# Shaping a nanobody against a Treponema anti-sigma factor antagonist

The target is an anti-sigma factor antagonist from Treponema, or possibly one domain of it: MTITENKSSNSLELVISGRLDTGTAPELEAKLKQIDKDTQTLYLNLQNIQYISSAGLRVVLLAHKLMLPTGGKMIIRSPSAFTKQVLEATGMDSILTVE

The starting binder is a 126-residue nanobody: QVQLVESGGGLVQAGGSLRLSCAVSGRTSGIKVMGWFRQAPGKEREFVATIHLARDITLYADSVKGRFTISRDTAKNMVFLQMNSLKIEDTALYYCAVDVDPLGVIDPSGGPDDYWGQGTQVTVSS

Folding the sequences together gives this model.
């Protein structure tokens, strides 16, 4: 799994590639805990995610929750058709903002 | 404890069909998802198909979509994989798996809430 950061004035995009599962989710979690408190919009770009498991979804939920106290927002970008179906099957599509 | 027993594997010619069965027993009330995964020699175990019980939603890997069909028998706690138009690339050890995690998405590498069968071999010859 790789994470690429694209920072702008008050937003951060994390471009995540590979699998987001029990073995790789901790790396994303560590990155999320280092996000600048000034960040108003966090984008998780999932276009290169091949599979996401419950462990991965918990970290995506963490990203969502981390943005709430600051009045910010987390937005999922470019999920594959498969990833969209996982979000729908798990009910995450009613909680998370997907572009 | 959840126990899973796969059956229905075997040797089949390319273009043929097989039907895999998985009997699920034990403490089944918390199961959120059931499915099939496969592992070819020297490869990581990969997703094939799942059925998510709360919304009755099926998901398929792109490589099997249109050829494989997952189904279940709720009364008997069984899950099935109908495999049609089999290809040499489908040769693998096929595992049945379930997950009791509230999010209900199985981890192919194995997670603490995932339960796995022993696998049944499917071999597709030319």
């Amino acid at each position: 799994m790789t994470i690429t950061e694209n920072k702008s004035s008050n937003s951060l995009e994390l471009v995540i590639s590979g699998r987001l599962d029990t073995g790789t989710a901790p790396e994303l979690e560590a990155k999320l805990k280092q996000i600048d408190k000034d960040t108003q919009t966090l984008y998780l770009n999932l276009q290169n995610i091949q599979y996401i498991s419950s462990a991965g979804l918990r970290v995506v939920l963490l990203a969502h929750k981390l943005m709430l106290p600051t009045g910010g927002k987390m937005i999922i970008r470019s999920p594959s058709a498969f990833t969209k179906q996982v979000l729908e099957a798990t009910g995450m599509d009613s909680i998370l903002t997907v572009e | 404890q959840v126990q899973l027993v796969e059956s229905g594997g075997g040797l089949v010619q390319a273009g043929g069909s097989l039907r895999l069965s998985c009997a699920v027993s034990g403490r089944t009330s918390g199961i959120k998802v059931m499915g099939w995964f496969r592992q070819a020699p020297g490869k990581e175990r990969e997703f094939v198909a799942t059925i998510h019980l709360a919304r009755d939603i099926t998901l398929y890997a792109d490589s099997v979509k249109g050829r494989f069909t997952i189904s279940r028998d709720t009364a008997k706690n069984m899950v099935f994989l109908q495999m049609n138009s089999l290809k040499i690339e489908d040769t693998a050890l096929y595992y049945c798996a379930v997950d009791v995690d509230p999010l209900g998405v199985i981890d192919p590498s194995g997670g603490p809430d995932d339960y796995w069968g022993q696998g049944t071999q499917v071999t597709v010859s030319s």

The site combines target loop residues (Arg19, Asp21 to Gly23, Tyr51 to Ser53) with helical stretches around Ser54 to Arg58 and Phe82 to Thr90. The binder's CDR3 mainly covers the loops and the first stretch, CDR2 meets the second, and its framework reaches target Arg19, Tyr51 and Phe82. Numbering is sequential along each chain, not by an antibody scheme.

Nothing here is measured; every structure and outcome is a computed prediction. Each design alters the template, meaning the best binder so far.

## 1. p.Arg55Thr

How does p.Arg55Thr affect affinity? No discernible effect is predicted. In CDR2, Arg55 hydrogen-bonds to the backbone of target Glu88, whereas threonine only grazes target Ala89. That bond seems dispensable, and the template stays.

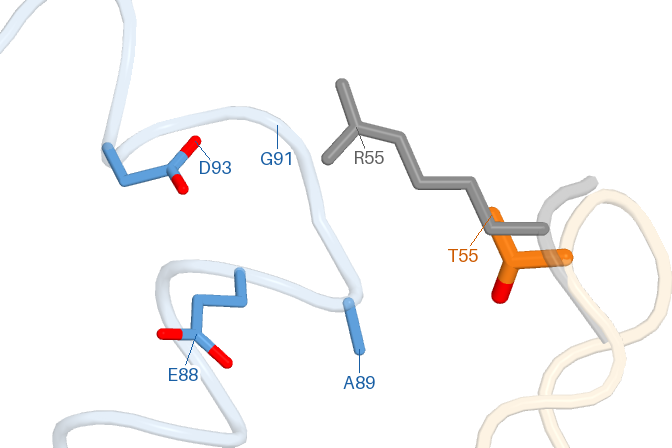
Binder p.Arg55Thr near target Glu88 and Ala89, with the old side chain gray, the new one orange and target residues blue. Here and below, any dashes link polar atoms that lie close in one sampled model; a bond that most other predictions lack is treated as absent in the text.

## 2. p.Leu59Phe

Is p.Leu59Phe a gain-of-binding variant? No, it is predicted to lose binding. Leu59 in CDR2 rests against target Phe82, Gln85 and Val86, and with phenylalanine the binder cannot be placed reliably. A rigid ring may fit this patch poorly.

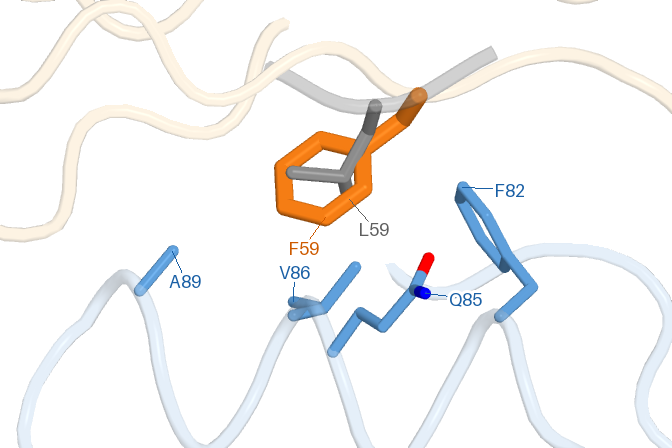
Binder p.Leu59Phe with target Phe82, Gln85 and Val86.

## 3. p.Leu59Asn

Does p.Leu59Asn make a weaker binder? Yes, in the model it does, and its placement becomes uncertain. A polar amide probably cannot replace leucine against hydrophobic target Phe82 and Val86, so Leu59 remains.

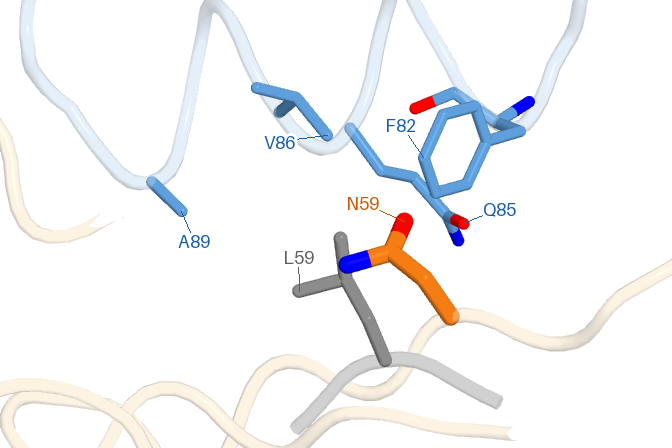
Binder p.Leu59Asn with target Phe82, Gln85 and Val86.

## 4. p.Arg55Lys

What does p.Arg55Lys do to affinity? Predicted affinity is about the same. Lysine keeps the charge but gives up the bond to target Glu88 and finds no lasting partner. Elsewhere, the backbone of binder Arg45 bonds to target Arg19, while binder Leu103 leaves target Arg58. The template is unchanged.

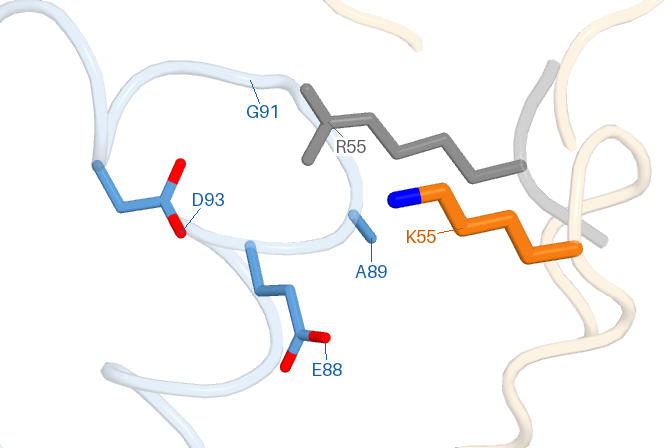
Binder p.Arg55Lys near target Glu88 and Ala89.

## 5. p.Ile106Val

Does p.Ile106Val gain binding? No, it is computed to be neutral. At this CDR3 position both residues bond to target Tyr51 through their backbone, which may be why a smaller aliphatic side chain is tolerated. Binder Val105 also gains contact with that tyrosine, but the substitution is not kept.

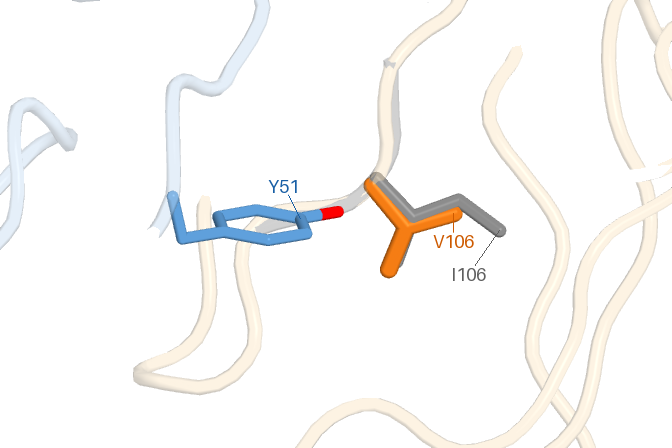
Binder p.Ile106Val beside target Tyr51.

## 6. p.Val105Gln

Does p.Val105Gln weaken binding? No, predicted binding is in fact stronger, and this design becomes the template. Glutamine preserves valine's contacts with target Ser53 and Val86 and its backbone bonds to target Ser54. It adds hydrogen bonds to target Tyr51 and the backbone of target Ile52. The longer, polar side chain apparently satisfies groups that valine cannot.

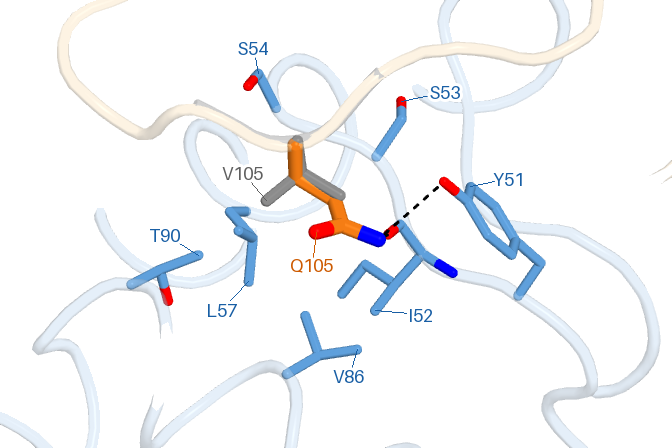
Binder p.Val105Gln among target Tyr51, Ile52, Ser53, Ser54 and Val86.

## 7. p.Leu103Phe, p.Gly104Arg and p.Gly111Tyr

How do p.Leu103Phe, p.Gly104Arg and p.Gly111Tyr together affect affinity? Predicted affinity falls sharply. In the template's CDR3, Leu103 lies against target Ser54, Leu57 and Arg58, the Gly104 backbone bonds to target Ser54, and Gly111 brushes target Thr22. Enlarging all three leaves no dependable binding arrangement. Crowding is plausible, but no single substitution can be blamed.

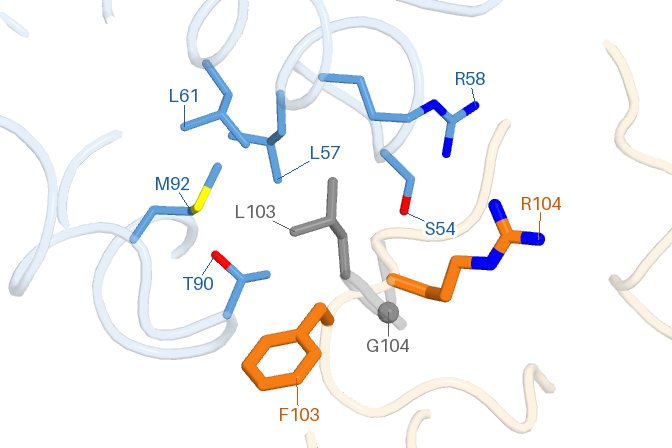
Binder p.Leu103Phe and p.Gly104Arg near target Ser54, Leu57, Arg58 and Thr90.

## 8. p.Leu59Met

Should p.Leu59Met count as a gain of binding? No, the prediction is neutral, and leucine stays. Methionine touches the same target residues, Phe82, Gln85 and Val86. Taken with phenylalanine and asparagine, this suggests that the patch prefers a nonaromatic hydrophobic side chain.

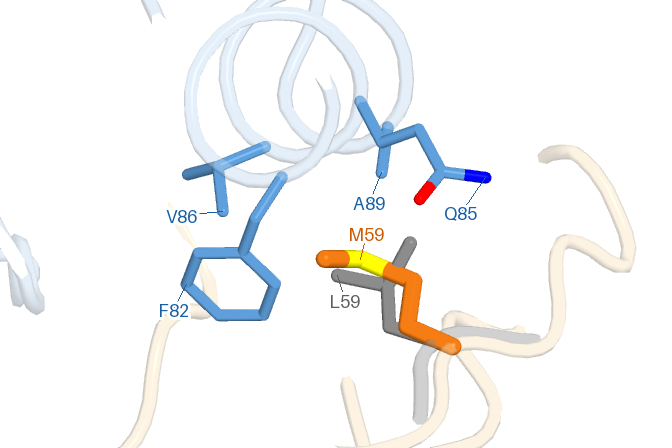
Binder p.Leu59Met with target Phe82, Gln85 and Val86.

## 9. p.Ile106His

Is the binder weaker with p.Ile106His? Yes, it is predicted to be much weaker. Ile106 bonds to target Tyr51 through its backbone, yet histidine leaves the whole complex uncertain. That contact does not explain the loss; perhaps an aliphatic side chain helps shape CDR3.

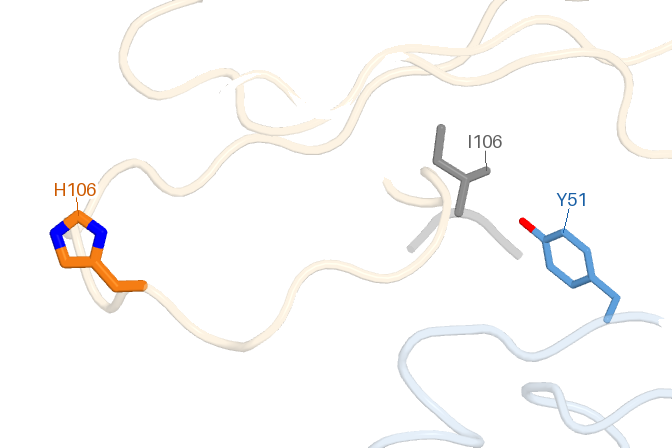
Binder p.Ile106His, overlaid on the template's pose, beside target Tyr51.

## 10. p.Asp107Ala

What effect does p.Asp107Ala have? Computed affinity drops greatly, with no trustworthy placement. Although close to negatively charged target Asp21, Asp107 in CDR3 hydrogen-bonds to the side chain and backbone of target Thr22 and touches target Ser53. Alanine removes the repulsion but also the bonding groups, which seem to matter more.

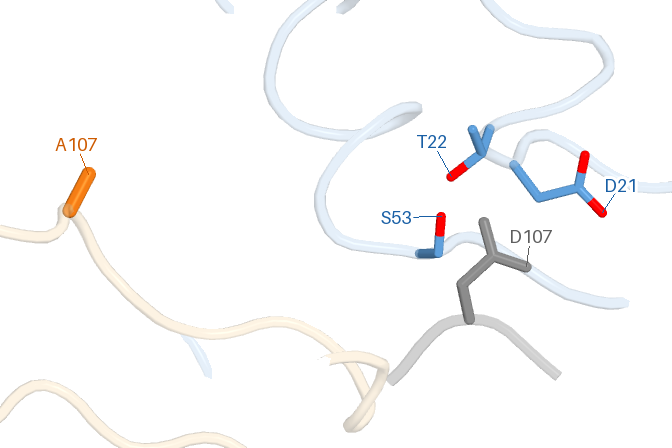
Binder p.Asp107Ala, overlaid on the template's pose, with target Asp21, Thr22 and Ser53.

## 11. p.Ser29Phe, p.His52Tyr and p.Asp99Ser

Do p.Ser29Phe, p.His52Tyr and p.Asp99Ser together gain binding? Yes, a gain is predicted, and all three enter the template. Position 29 in CDR1 has no persistent target contact either way. Tyr52 in CDR2 meets target Ala89 as histidine does, and position 99 in CDR3 loses a faint touch on target Ser54.

The new contacts lie elsewhere: binder Asp101 bonds to target Ser54, the binder's Arg45 backbone bonds to target Arg19, and binder Asp107 settles against target Thr22. The benefit may be indirect, and no one substitution can take the credit.

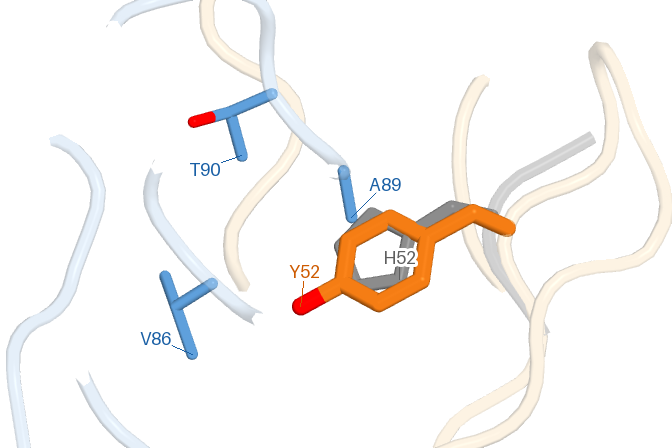
Binder p.His52Tyr near target Val86, Ala89 and Thr90.

## 12. p.Ile106Asn

Does p.Ile106Asn make a weaker binder? Yes, far weaker in the model. The template's backbone bond to target Tyr51 gives way to an unresolved arrangement. Asparagine is close to isoleucine in size, so polarity is the likelier problem.

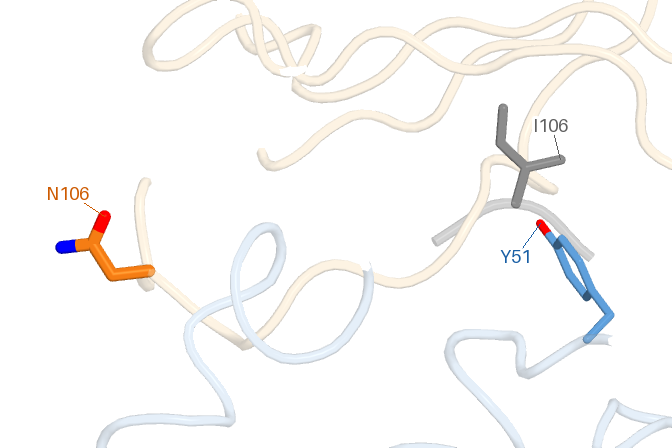
Binder p.Ile106Asn, overlaid on the template's pose, beside target Tyr51.

## 13. p.Tyr52Ile, p.Asp107Asn and p.Pro108Gln

How does affinity respond to p.Tyr52Ile, p.Asp107Asn and p.Pro108Gln? It is predicted to fall steeply, and the binder's position becomes unclear. In the template, Tyr52 meets target Ala89, Asp107 bonds to target Thr22 and Ser53, and Pro108 rests on target Arg19 and Tyr51. Altered hydrogen bonding or a looser loop could be responsible, but the effects cannot be separated.

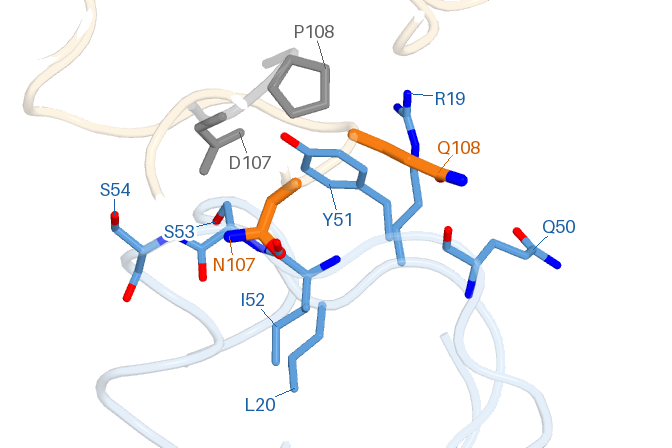
Binder p.Asp107Asn and p.Pro108Gln, overlaid on the template's pose, near target Arg19, Tyr51 and Ser53.

## 14. p.Asp101Thr

Is p.Asp101Thr a gain-of-binding variant? No, a large loss is predicted. Asp101 in CDR3 forms a salt bridge with target Arg58 and a hydrogen bond with target Ser54, while threonine merely skims that serine. Other contacts shift too: binder Tyr52 reaches target Thr90, but binder Gln105 loses its bond to target Ile52. The missing charge pair is the likeliest cause, and Asp101 stays.

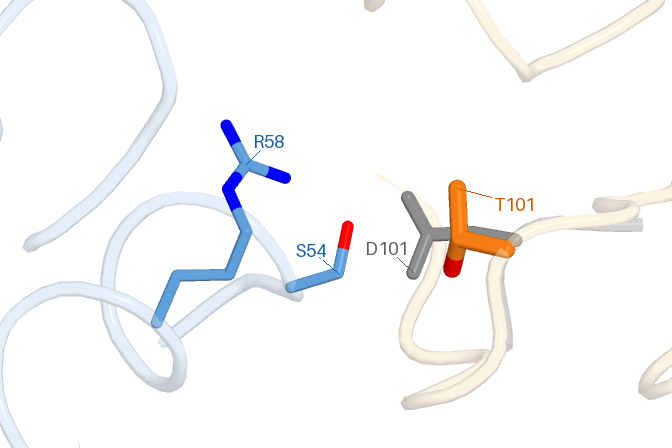
Binder p.Asp101Thr with target Ser54 and Arg58.

## 15. p.Ile106Leu

Does p.Ile106Leu weaken the binder? No, it is modelled as stronger, and leucine joins the template. The backbone bond to target Tyr51 is unchanged, so the contacts offer no explanation. Leucine stays aliphatic, and its different branching may suit the loop.

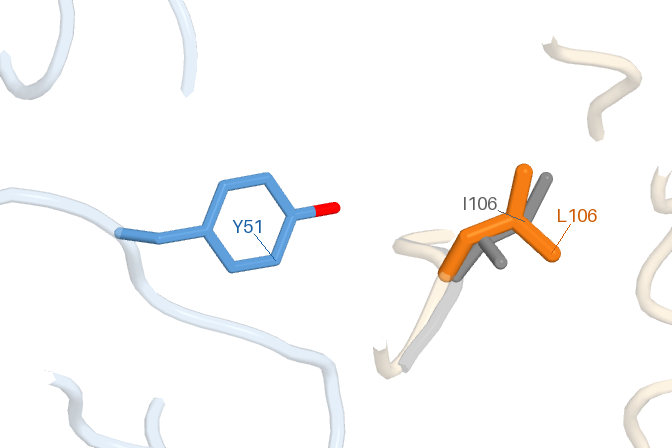
Binder p.Ile106Leu beside target Tyr51.

## 16. p.Gln105Asn

What does p.Gln105Asn do to affinity? Predicted affinity decreases greatly. Asparagine retains the bonds to target Ile52 and Ser54 but loses the bond to target Tyr51 and contact with target Leu57 and Val86. Binder Asp101 also loses its bond to target Ser54. One methylene shorter, the side chain apparently cannot span this site.

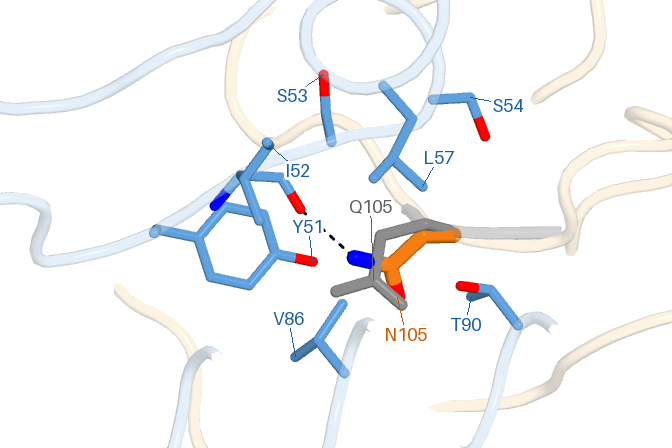
Binder p.Gln105Asn among target Tyr51, Ile52, Leu57 and Val86.

## 17. p.Tyr52His, p.Arg55Glu and p.Gly104Arg

Do p.Tyr52His, p.Arg55Glu and p.Gly104Arg gain binding? No, together they are predicted to be neutral, so the template stands. His52 keeps contact with target Ala89, while Glu55 loses the bond to target Glu88. Where glycine makes only glancing contact, Arg104 lies against target Thr90 and bonds to target Ser54 and the backbones of target Ala89 and Thr90. Binder Leu59 parts from target Phe82, so gains and losses may cancel. Arg104, also present in design 7, is tolerated in this setting.

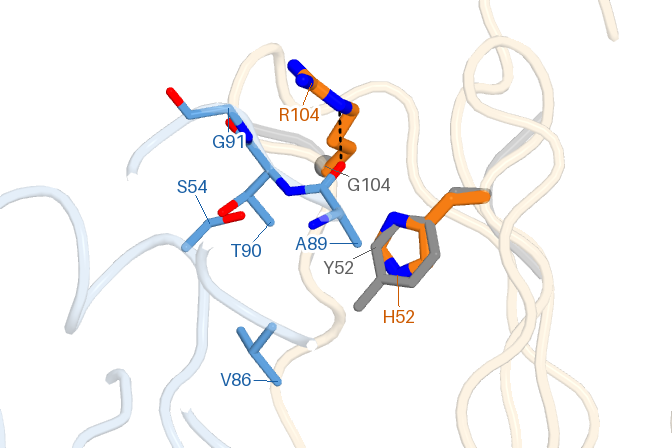
Binder p.Gly104Arg and p.Tyr52His near target Ser54, Ala89 and Thr90.

## What this target wants

The best design is design 15, carrying p.Ser29Phe, p.His52Tyr, p.Asp99Ser, p.Val105Gln and p.Ile106Leu: QVQLVESGGGLVQAGGSLRLSCAVSGRTFGIKVMGWFRQAPGKEREFVATIYLARDITLYADSVKGRFTISRDTAKNMVFLQMNSLKIEDTALYYCAVSVDPLGQLDPSGGPDDYWGQGTQVTVSS

It is predicted to bind far better than the starting nanobody, with a confidently modelled interface.

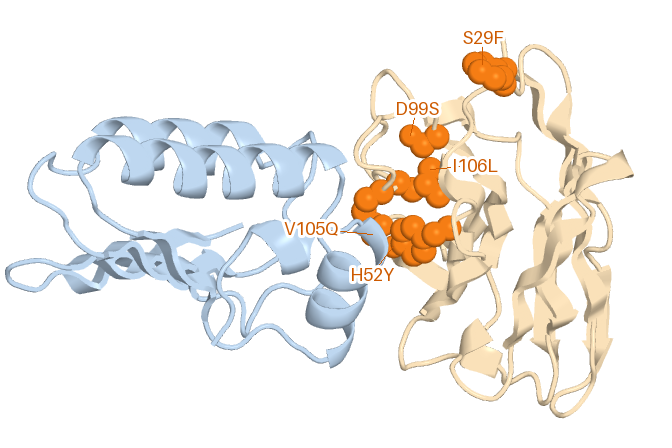
The final complex, with the target pale blue, the binder pale orange and substituted side chains as orange spheres.

The predictions favor an interface carried by CDR3: aspartate at 101 to pair with target Arg58, glutamine at 105 to reach target Tyr51 and Ile52, and aspartate at 107 to bond with target Thr22 and Ser53. Binder position 106 does best with an aliphatic side chain, especially leucine. In CDR2, position 59 suits leucine or methionine against the target helix, while position 55 is permissive.

The predictions argue against shortening binder Gln105, removing either aspartate, placing histidine or asparagine at 106, or putting phenylalanine or asparagine at 59. They support the substitutions at 29, 52 and 99 only as a group.